Substitutions in a minibinder against a Pasteurellaceae PRD domain-containing protein

Target, a PRD domain-containing protein from Pasteurellaceae (possibly one domain of it): MDLLLHLELIRQRQLISNEIIEITLRVQHRLHVHWHADLSTNQINMGLIHLAMALGRIRRGYCARPLDRDIFEEIKSTLCFGDILAIHQDILSLIPFDIPDSEQTHLIANWYSLALAQPQILSPIANKSEEPE

Starting binder: NFLTRKERRLMRILRPLHELLLEDLREFYAAVEADGGDPRALREVERQIRIEIMFFRVAERDMLRVFRRRAEERRRRGGDDDDDDDDDDLLDR

Predicted starting complex, target first:
């Protein structure tokens, strides 16, 4: 499903605003041009919907409980965690309001899942390196 | 076993994210009920829940196809068959 159409359906449910749609599209663009994400997959669109929903919760004055601690510790133990954090911080710079720590655990997991599907986003300059690493 | 190690890890990460989205929609449904229960508004939230369930299934299917395609490409290049799940070395040691 097209991302903008999907976001508009969610906006019509009053769960996100036009501002949140604009932020989400800026994140999509940044993932593509700076981090080399392939935008043609349903998985990246799903991740962007999860971002939009989190922003909607935060703007309504609510935040989700943090990601399960065991799952988050597993993510933190990966070799690429520093690169995942770099993506996360870059995305946070596009969001004009504070994101609670509990929501950040879900966003970090979101980018980790993208990296599992698209490992080239972890090396934007060296994405032409050797095949398996 | 139908899922590889990488696929199982991905599902463990994605499932909680999807459940948060569904929980948000179910809480919104309850809020619409409490605010008079407009039948049209309730039907639209139910429709949105179905859309999100279907979208998750489609995205999940597409992810599994990507992982399976990569595993097949490694085999064609003469890769080692006993370690099909190591195509994510950037993520694991």
């Amino acid at each position: 499903m097209d991302l903008l159409l999907h976001l508009e359906l969610i906006r019509q449910r009053q769960l996100i605003s036009n501002e949140i749609i604009e932020i989400t599209l800026r994140v999509q663009h940044r993932l593509h041009v700076h981090w080399h994400a392939d935008l043609s997959t349903n998985q990246i669109n799903m991740g962007l919907i999860h971002l939009a929903m989190a922003l909607g919760r935060i703007r309504r004055g609510y935040c989700a409980r943090p990601l399960d601690r065991d799952i988050f510790e597993e993510i933190k133990s990966t070799l690429c965690f520093g690169d995942i954090l770099a993506i996360h911080q870059d995305i946070l710079s596009l969001i004009p309001f504070d994101i609670p720590d509990s929501e950040q655990t879900h966003l970090i997991a979101n980018w980790y899942s993208l990296a599992l599907a698209q490992p080239q986003i972890l090396s934007p300059i060296a994405n032409k390196s050797e095949e398996p690493e | 076993n139908f899922l590889t190690r990488k696929e199982r890890r991905l599902m463990r990460i994605l499932r909680p994210l999807h459940e948060l989205l569904l929980e948000d929609l179910r809480e919104f449904y309850a809020a619409v009920e409490a605010d008079g229960g407009d039948p049209r508004a309730l039907r639209e939230v139910e429709r949105q829940i179905r859309i999100e369930i279907m979208f998750f299934r489609v995205a999940e299917r597409d992810m599994l196809r990507v992982f399976r395609r990569r595993a097949e490409e490694r085999r064609r290049r003469g890769g080692d068959d006993d370690d099909d799940d190591d195509d994510d070395d950037l993520l694991d040691r």

Every structure and outcome here came from computer prediction rather than an assay.

The first variant, L90Y/R93L, was predicted to be harmless. In the binder's tail, Leu90 had only grazed the target, and Arg93 had rested on target Leu79. Neither replacement made steady contact, which suggested that these positions contributed little. The starting design remained the incumbent.

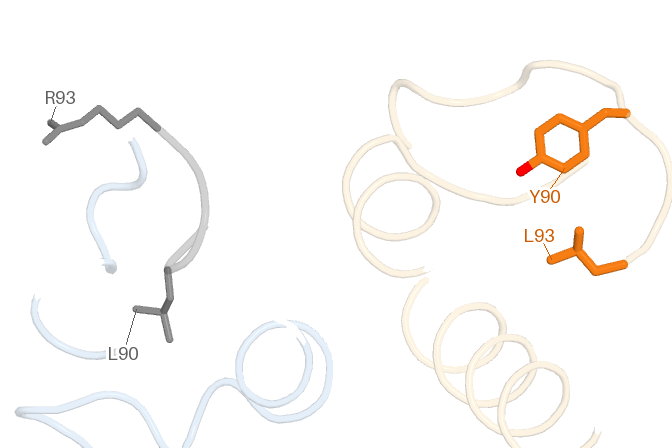
L90Y/R93L, with no target residue near enough to draw; close-ups show old side chains in gray, new ones in orange and target residues in blue. Throughout, dashed lines are the polar contacts of just the one model drawn; the text counts only contacts that most of the models share.

D24S/F28E was predicted to be helpful and became the incumbent. On the binder's first helix, Ser24 hydrogen-bonded to target Arg57, replacing Asp24's salt bridge to it and contact with Met53. Phe28 had lain against target Arg13 and Leu15, whereas Glu28 kept Leu15 and formed a salt bridge with Arg60. An acid plausibly suited this arginine-rich patch, though either substitution could have supplied the gain.

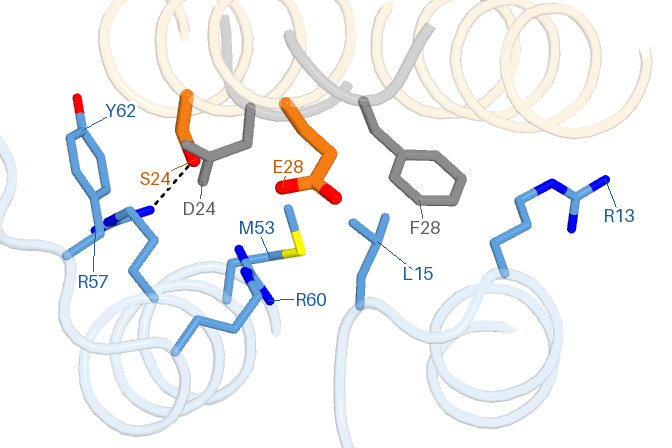
D24S/F28E with target Arg13, Leu15, Met53, Arg57, Arg60 and Tyr62.

For R9V/E52R, the prediction was very harmful. Arg9, in the first helix, had made a salt bridge with target Glu74 and a hydrogen bond to Tyr112. Valine packed against both but could form neither bond, and the binder shifted. In the second helix, Arg52 kept Glu52's hydrogen bond to target His6, so the loss of Arg9 was the more visible explanation, although the charge reversal at 52 may also have mattered.

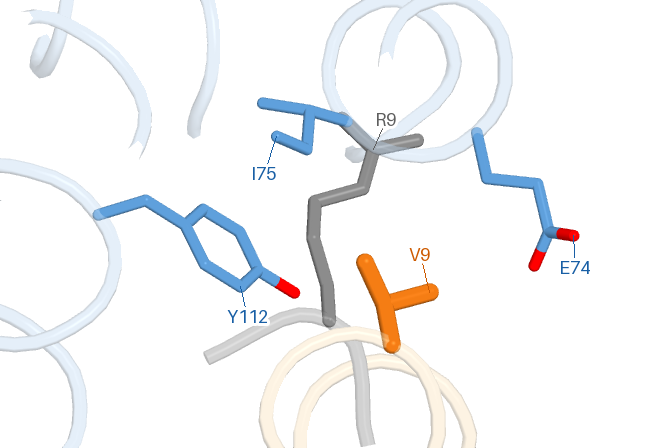
R9V with target Glu74, Ile75 and Tyr112.

I13Y/D89A came out as harmful in the prediction. Ile13, in the first helix, had packed against target Tyr112. Tyrosine also reached Ile71 and Ile75 and hydrogen-bonded to Glu74, but binder Arg9 lost its packing on Glu74, Tyr112 and Leu116, perhaps crowded out by the ring. In the tail, Ala89 also gave up Asp89's packing and backbone hydrogen bond with target Leu79.

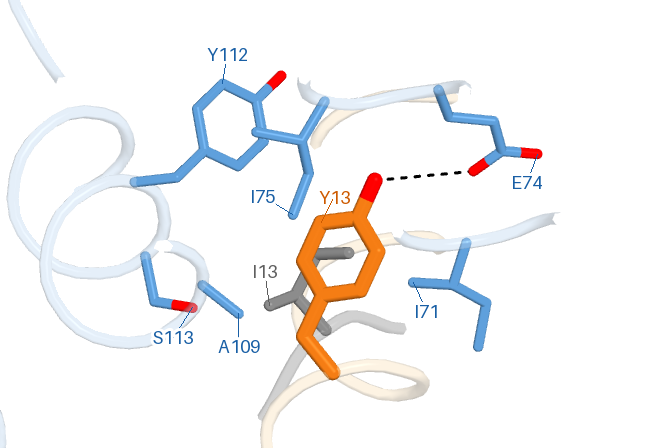
I13Y with target Ile71, Glu74, Ile75 and Tyr112.

The model judged I13F/L25Y very harmful. Phe13 spread across target Ile71, Glu74, Ile75, Tyr112 and Leu116, while Tyr25, farther along the first helix, added target Leu15 to Leu25's contact with Met53. Meanwhile binder Arg9 lost its packing on Glu74 and its hydrogen bond to Tyr112. Again, a ring at 13 appeared to gain contacts at a neighbor's expense.

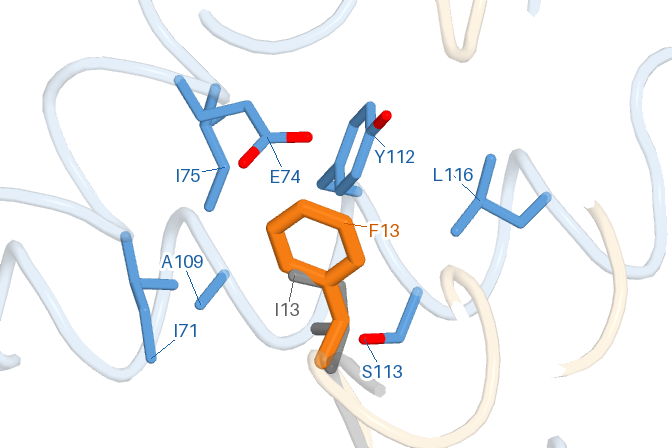
I13F with target Ile71, Glu74, Ile75, Tyr112 and Leu116.

E52T/D92S was predicted to be severely harmful. Glu52 had hydrogen-bonded to target His6, and Asp92 in the tail had touched Thr78 and bonded to the backbone of Leu79. Both replacements were shorter and uncharged, but the variant could not be placed reliably on the target, so the cause stayed uncertain.

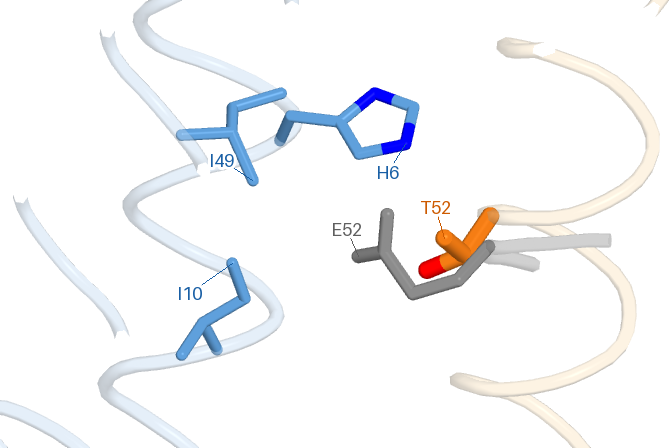
E52T with target His6, Ile10 and Ile49.

With L20V/L25R, the predicted effect was very harmful. In the first helix, Leu20 had packed against target Ala64 and His106, and Leu25 against Met53. No trustworthy binding arrangement emerged. Valine may have been too short and a poorer helix former, while arginine would have brought positive charge toward target Arg57.

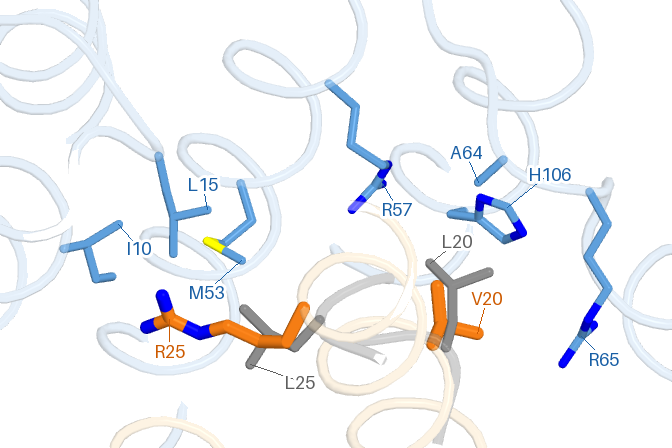
L20V/L25R with target Leu15, Met53, Arg57, Ala64 and His106.

R9Q/F56L was also predicted to be very harmful. Gln9 merely brushed target Glu74, losing arginine's salt bridge and its contacts with Tyr112 and Leu116. In the second helix, Leu56 still packed against target Met46, as Phe56 had. This pointed toward the length and charge of Arg9, without clearing the smaller side chain at 56.

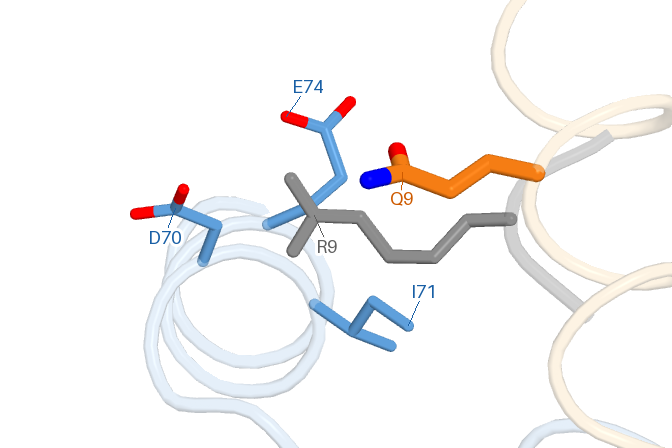
R9Q with target Asp70, Ile71 and Glu74.

The prediction marked I13M/I51P as highly harmful. Ile13 had rested on target Tyr112, while Ile51 had only skimmed Met1, His6, Leu9 and Arg13. The variant had no dependable placement from which to read new contacts. Proline lacks the backbone NH that a helix needs and may have disrupted the second helix, so little could be concluded about methionine at 13.

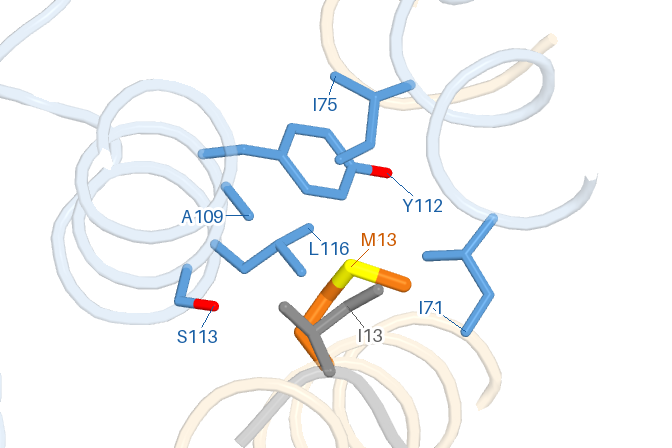
I13M with target Ile71, Ile75, Ala109, Tyr112 and Leu116.

E28W/A59H was computed to be very harmful. Trp28 kept the contact with target Leu15 but gave up the salt bridge to Arg60. In the second helix, His59 added target Gln43 to alanine's contacts with Asn42 and Met46. Nearby, binder Met63 lost Gln43, Leu14 lost Met46 and Phe55 lost Asn45. Crowding at 59, the missing acid at 28, or both could have been responsible.

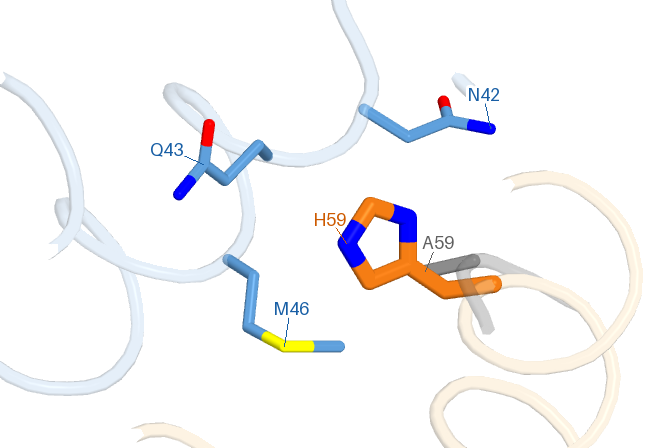
A59H with target Asn42, Gln43 and Met46.

E44N/I51A was predicted to be helpful and took over as the incumbent, with D24S/F28E retained. In the second helix, Glu44 had formed a salt bridge with target Arg13, whereas Asn44 packed against that residue and hydrogen-bonded to its backbone. Ala51 trimmed a side chain that had hardly engaged the target. Binder Glu28 and Ala31 picked up target Tyr62, and Phe55 picked up Met1. The helices may have settled more favorably, but neither substitution was tested alone.

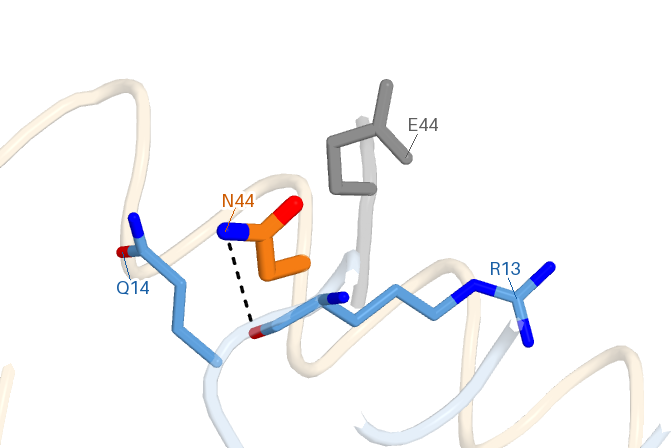
E44N with target Arg13 and Gln14.

R47D/Q48V made no appreciable predicted difference, and the incumbent stayed. In the second helix, Asp47 added a salt bridge to target Arg13, against which Arg47 had only packed. Val48 preserved glutamine's packing on target Ile10, Arg13, Leu15 and Met53 but lost its hydrogen bond to Arg13. Binder Ser24 also lost its bond to Arg57. The gains and losses may have canceled, or these polar contacts may have mattered little.

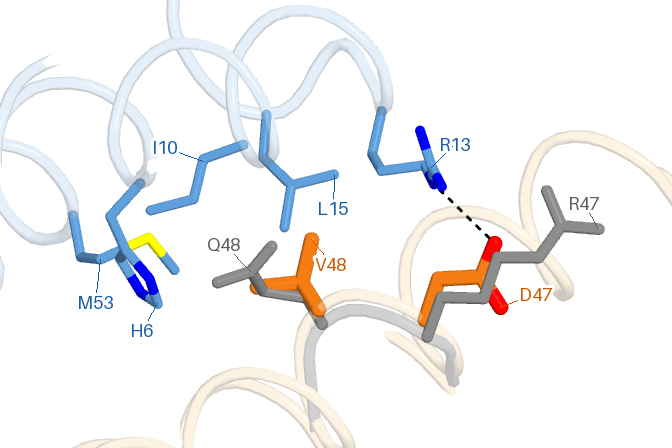
R47D/Q48V with target Ile10, Arg13, Leu15 and Met53.

For R9E/A31E, the model returned a very harmful verdict. Glu9 put negative charge where arginine had paired with target Glu74, inviting repulsion. The binder adopted a different pose, with Glu9 just grazing target Arg13. Late in the first helix, Glu31 found no steady partner, whereas alanine had touched target Tyr62.

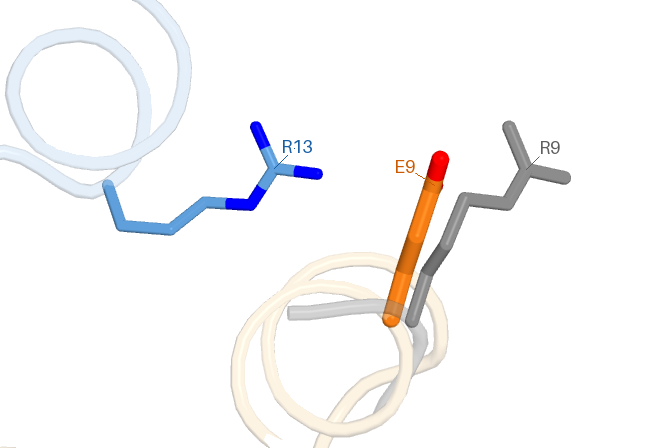
R9E with target Arg13.

V58E/L91F was predicted to be harmless, leaving the incumbent in place. In the second helix, Val58 had no steady partner and Glu58 scarcely reached target Met1. In the tail, Phe91 extended leucine's contact with target Cys80 to Tyr112, Ala115, Leu116 and Leu122. However, binder Arg9 lost its salt bridge and its packing on Tyr112, and Glu52 lost its hydrogen bond to His6. The new hydrophobic packing may have compensated, so neither bond looked indispensable.

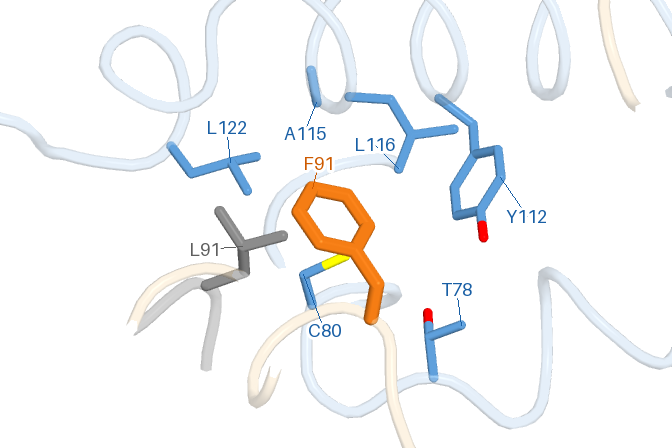
L91F with target Cys80, Tyr112, Ala115, Leu116 and Leu122.

The predicted effect of R40Y/F55H was neutral, and it was not carried forward. Arg40, in the second helix, had made no steady contact, and tyrosine only brushed target Gln12 and Gln14. His55 kept phenylalanine's packing on target His6 and Met46 but lost Met1 and Ile49, while binder Leu14 and Ala59 regained Met46. A smaller, more polar ring seemed tolerable here.

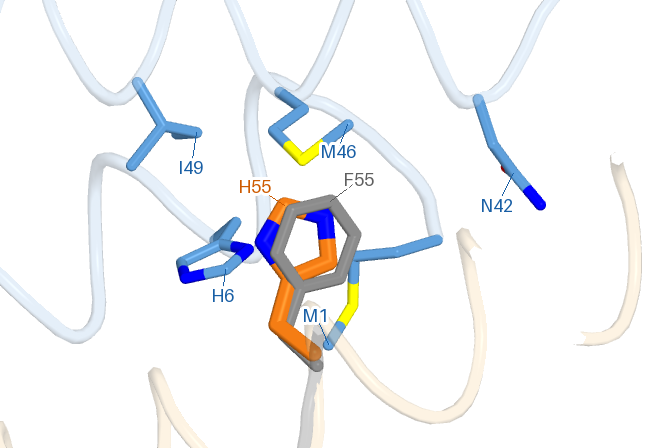
F55H with target Met1, His6, Met46 and Ile49.

L25I/N44T was predicted to be strongly harmful. Ile25 lost leucine's contact with target Met53. Thr44 still touched target Arg13 but no longer bonded to its backbone, and binder Arg47 sat close to that same positive side chain. Both new residues branch at the beta carbon, which may have compromised their reach and their fit in a helix.

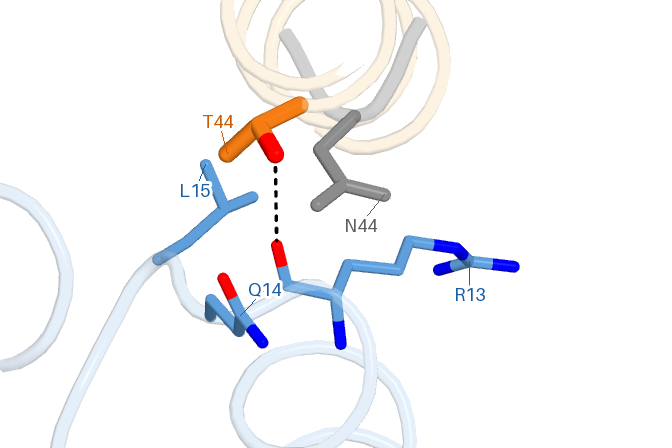
N44T with target Arg13, Gln14 and Leu15.

I13W/E23Q was very harmful according to the prediction. Ile13 had packed against target Tyr112, and Glu23, in the first helix, had formed a salt bridge with Arg65. The model could not position this variant with confidence. Tryptophan may have been too bulky, in line with the other rings at 13, and glutamine removed the charge that complemented Arg65.

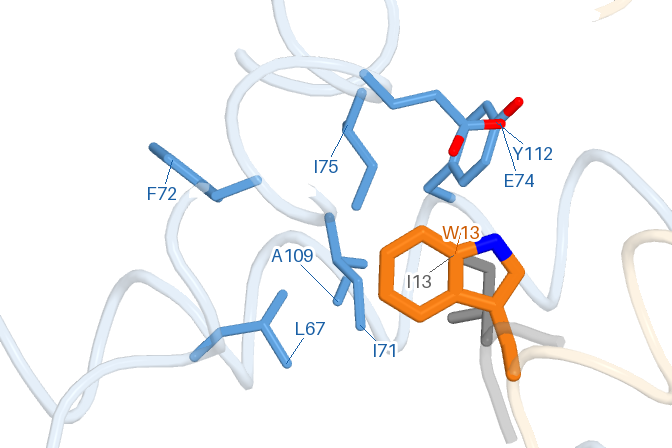
I13W with target Leu67, Ile71, Glu74, Ile75 and Tyr112.

The best design overall carried D24S/F28E/E44N/I51A and was predicted to improve on the start, with a confidently modelled interface.

Its sequence: NFLTRKERRLMRILRPLHELLLESLREEYAAVEADGGDPRALRNVERQIRAEIMFFRVAERDMLRVFRRRAEERRRRGGDDDDDDDDDDLLDR

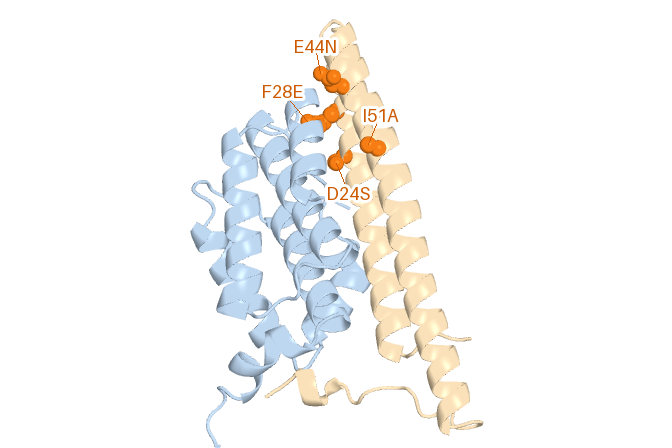
The final complex, with the target in pale blue, the binder in pale orange and side chains that differ from the start as orange spheres.

Because substitutions always came in pairs, the preferences at single positions remained inferences. Along the first helix, the predictions favored aliphatic side chains: binder Leu10 on target Ser113, Leu116 and Ala117, Ile13 on Tyr112, Leu17 and Leu20 around His106, and Leu21 and Leu25 on Met53. Every variant replacing Ile13 or Leu25 fared worse. Polar residues flanked this strip, with binder Arg9 and Arg12 facing target Glu74, Glu23 facing Arg65, Ser24 facing Arg57 and Glu28 facing Arg60. Position 9 seemed to need a long, positive side chain, since variants with valine, glutamine or glutamate there all did much worse.

On the second helix, the predictions favored Asn44 at the backbone of target Arg13, together with a small residue at 51. They also favored keeping Glu52 beside target His6, rings at 55 and 56 against Met46, and alanine at 59. Binder positions 40, 47, 48, 58, 90, 91 and 93 tolerated the substitutions tried, without gain. The predictions argued against rings at 13, bulk at 59, proline within a helix, and removing the charges that faced target Glu74, Arg60 and Arg65.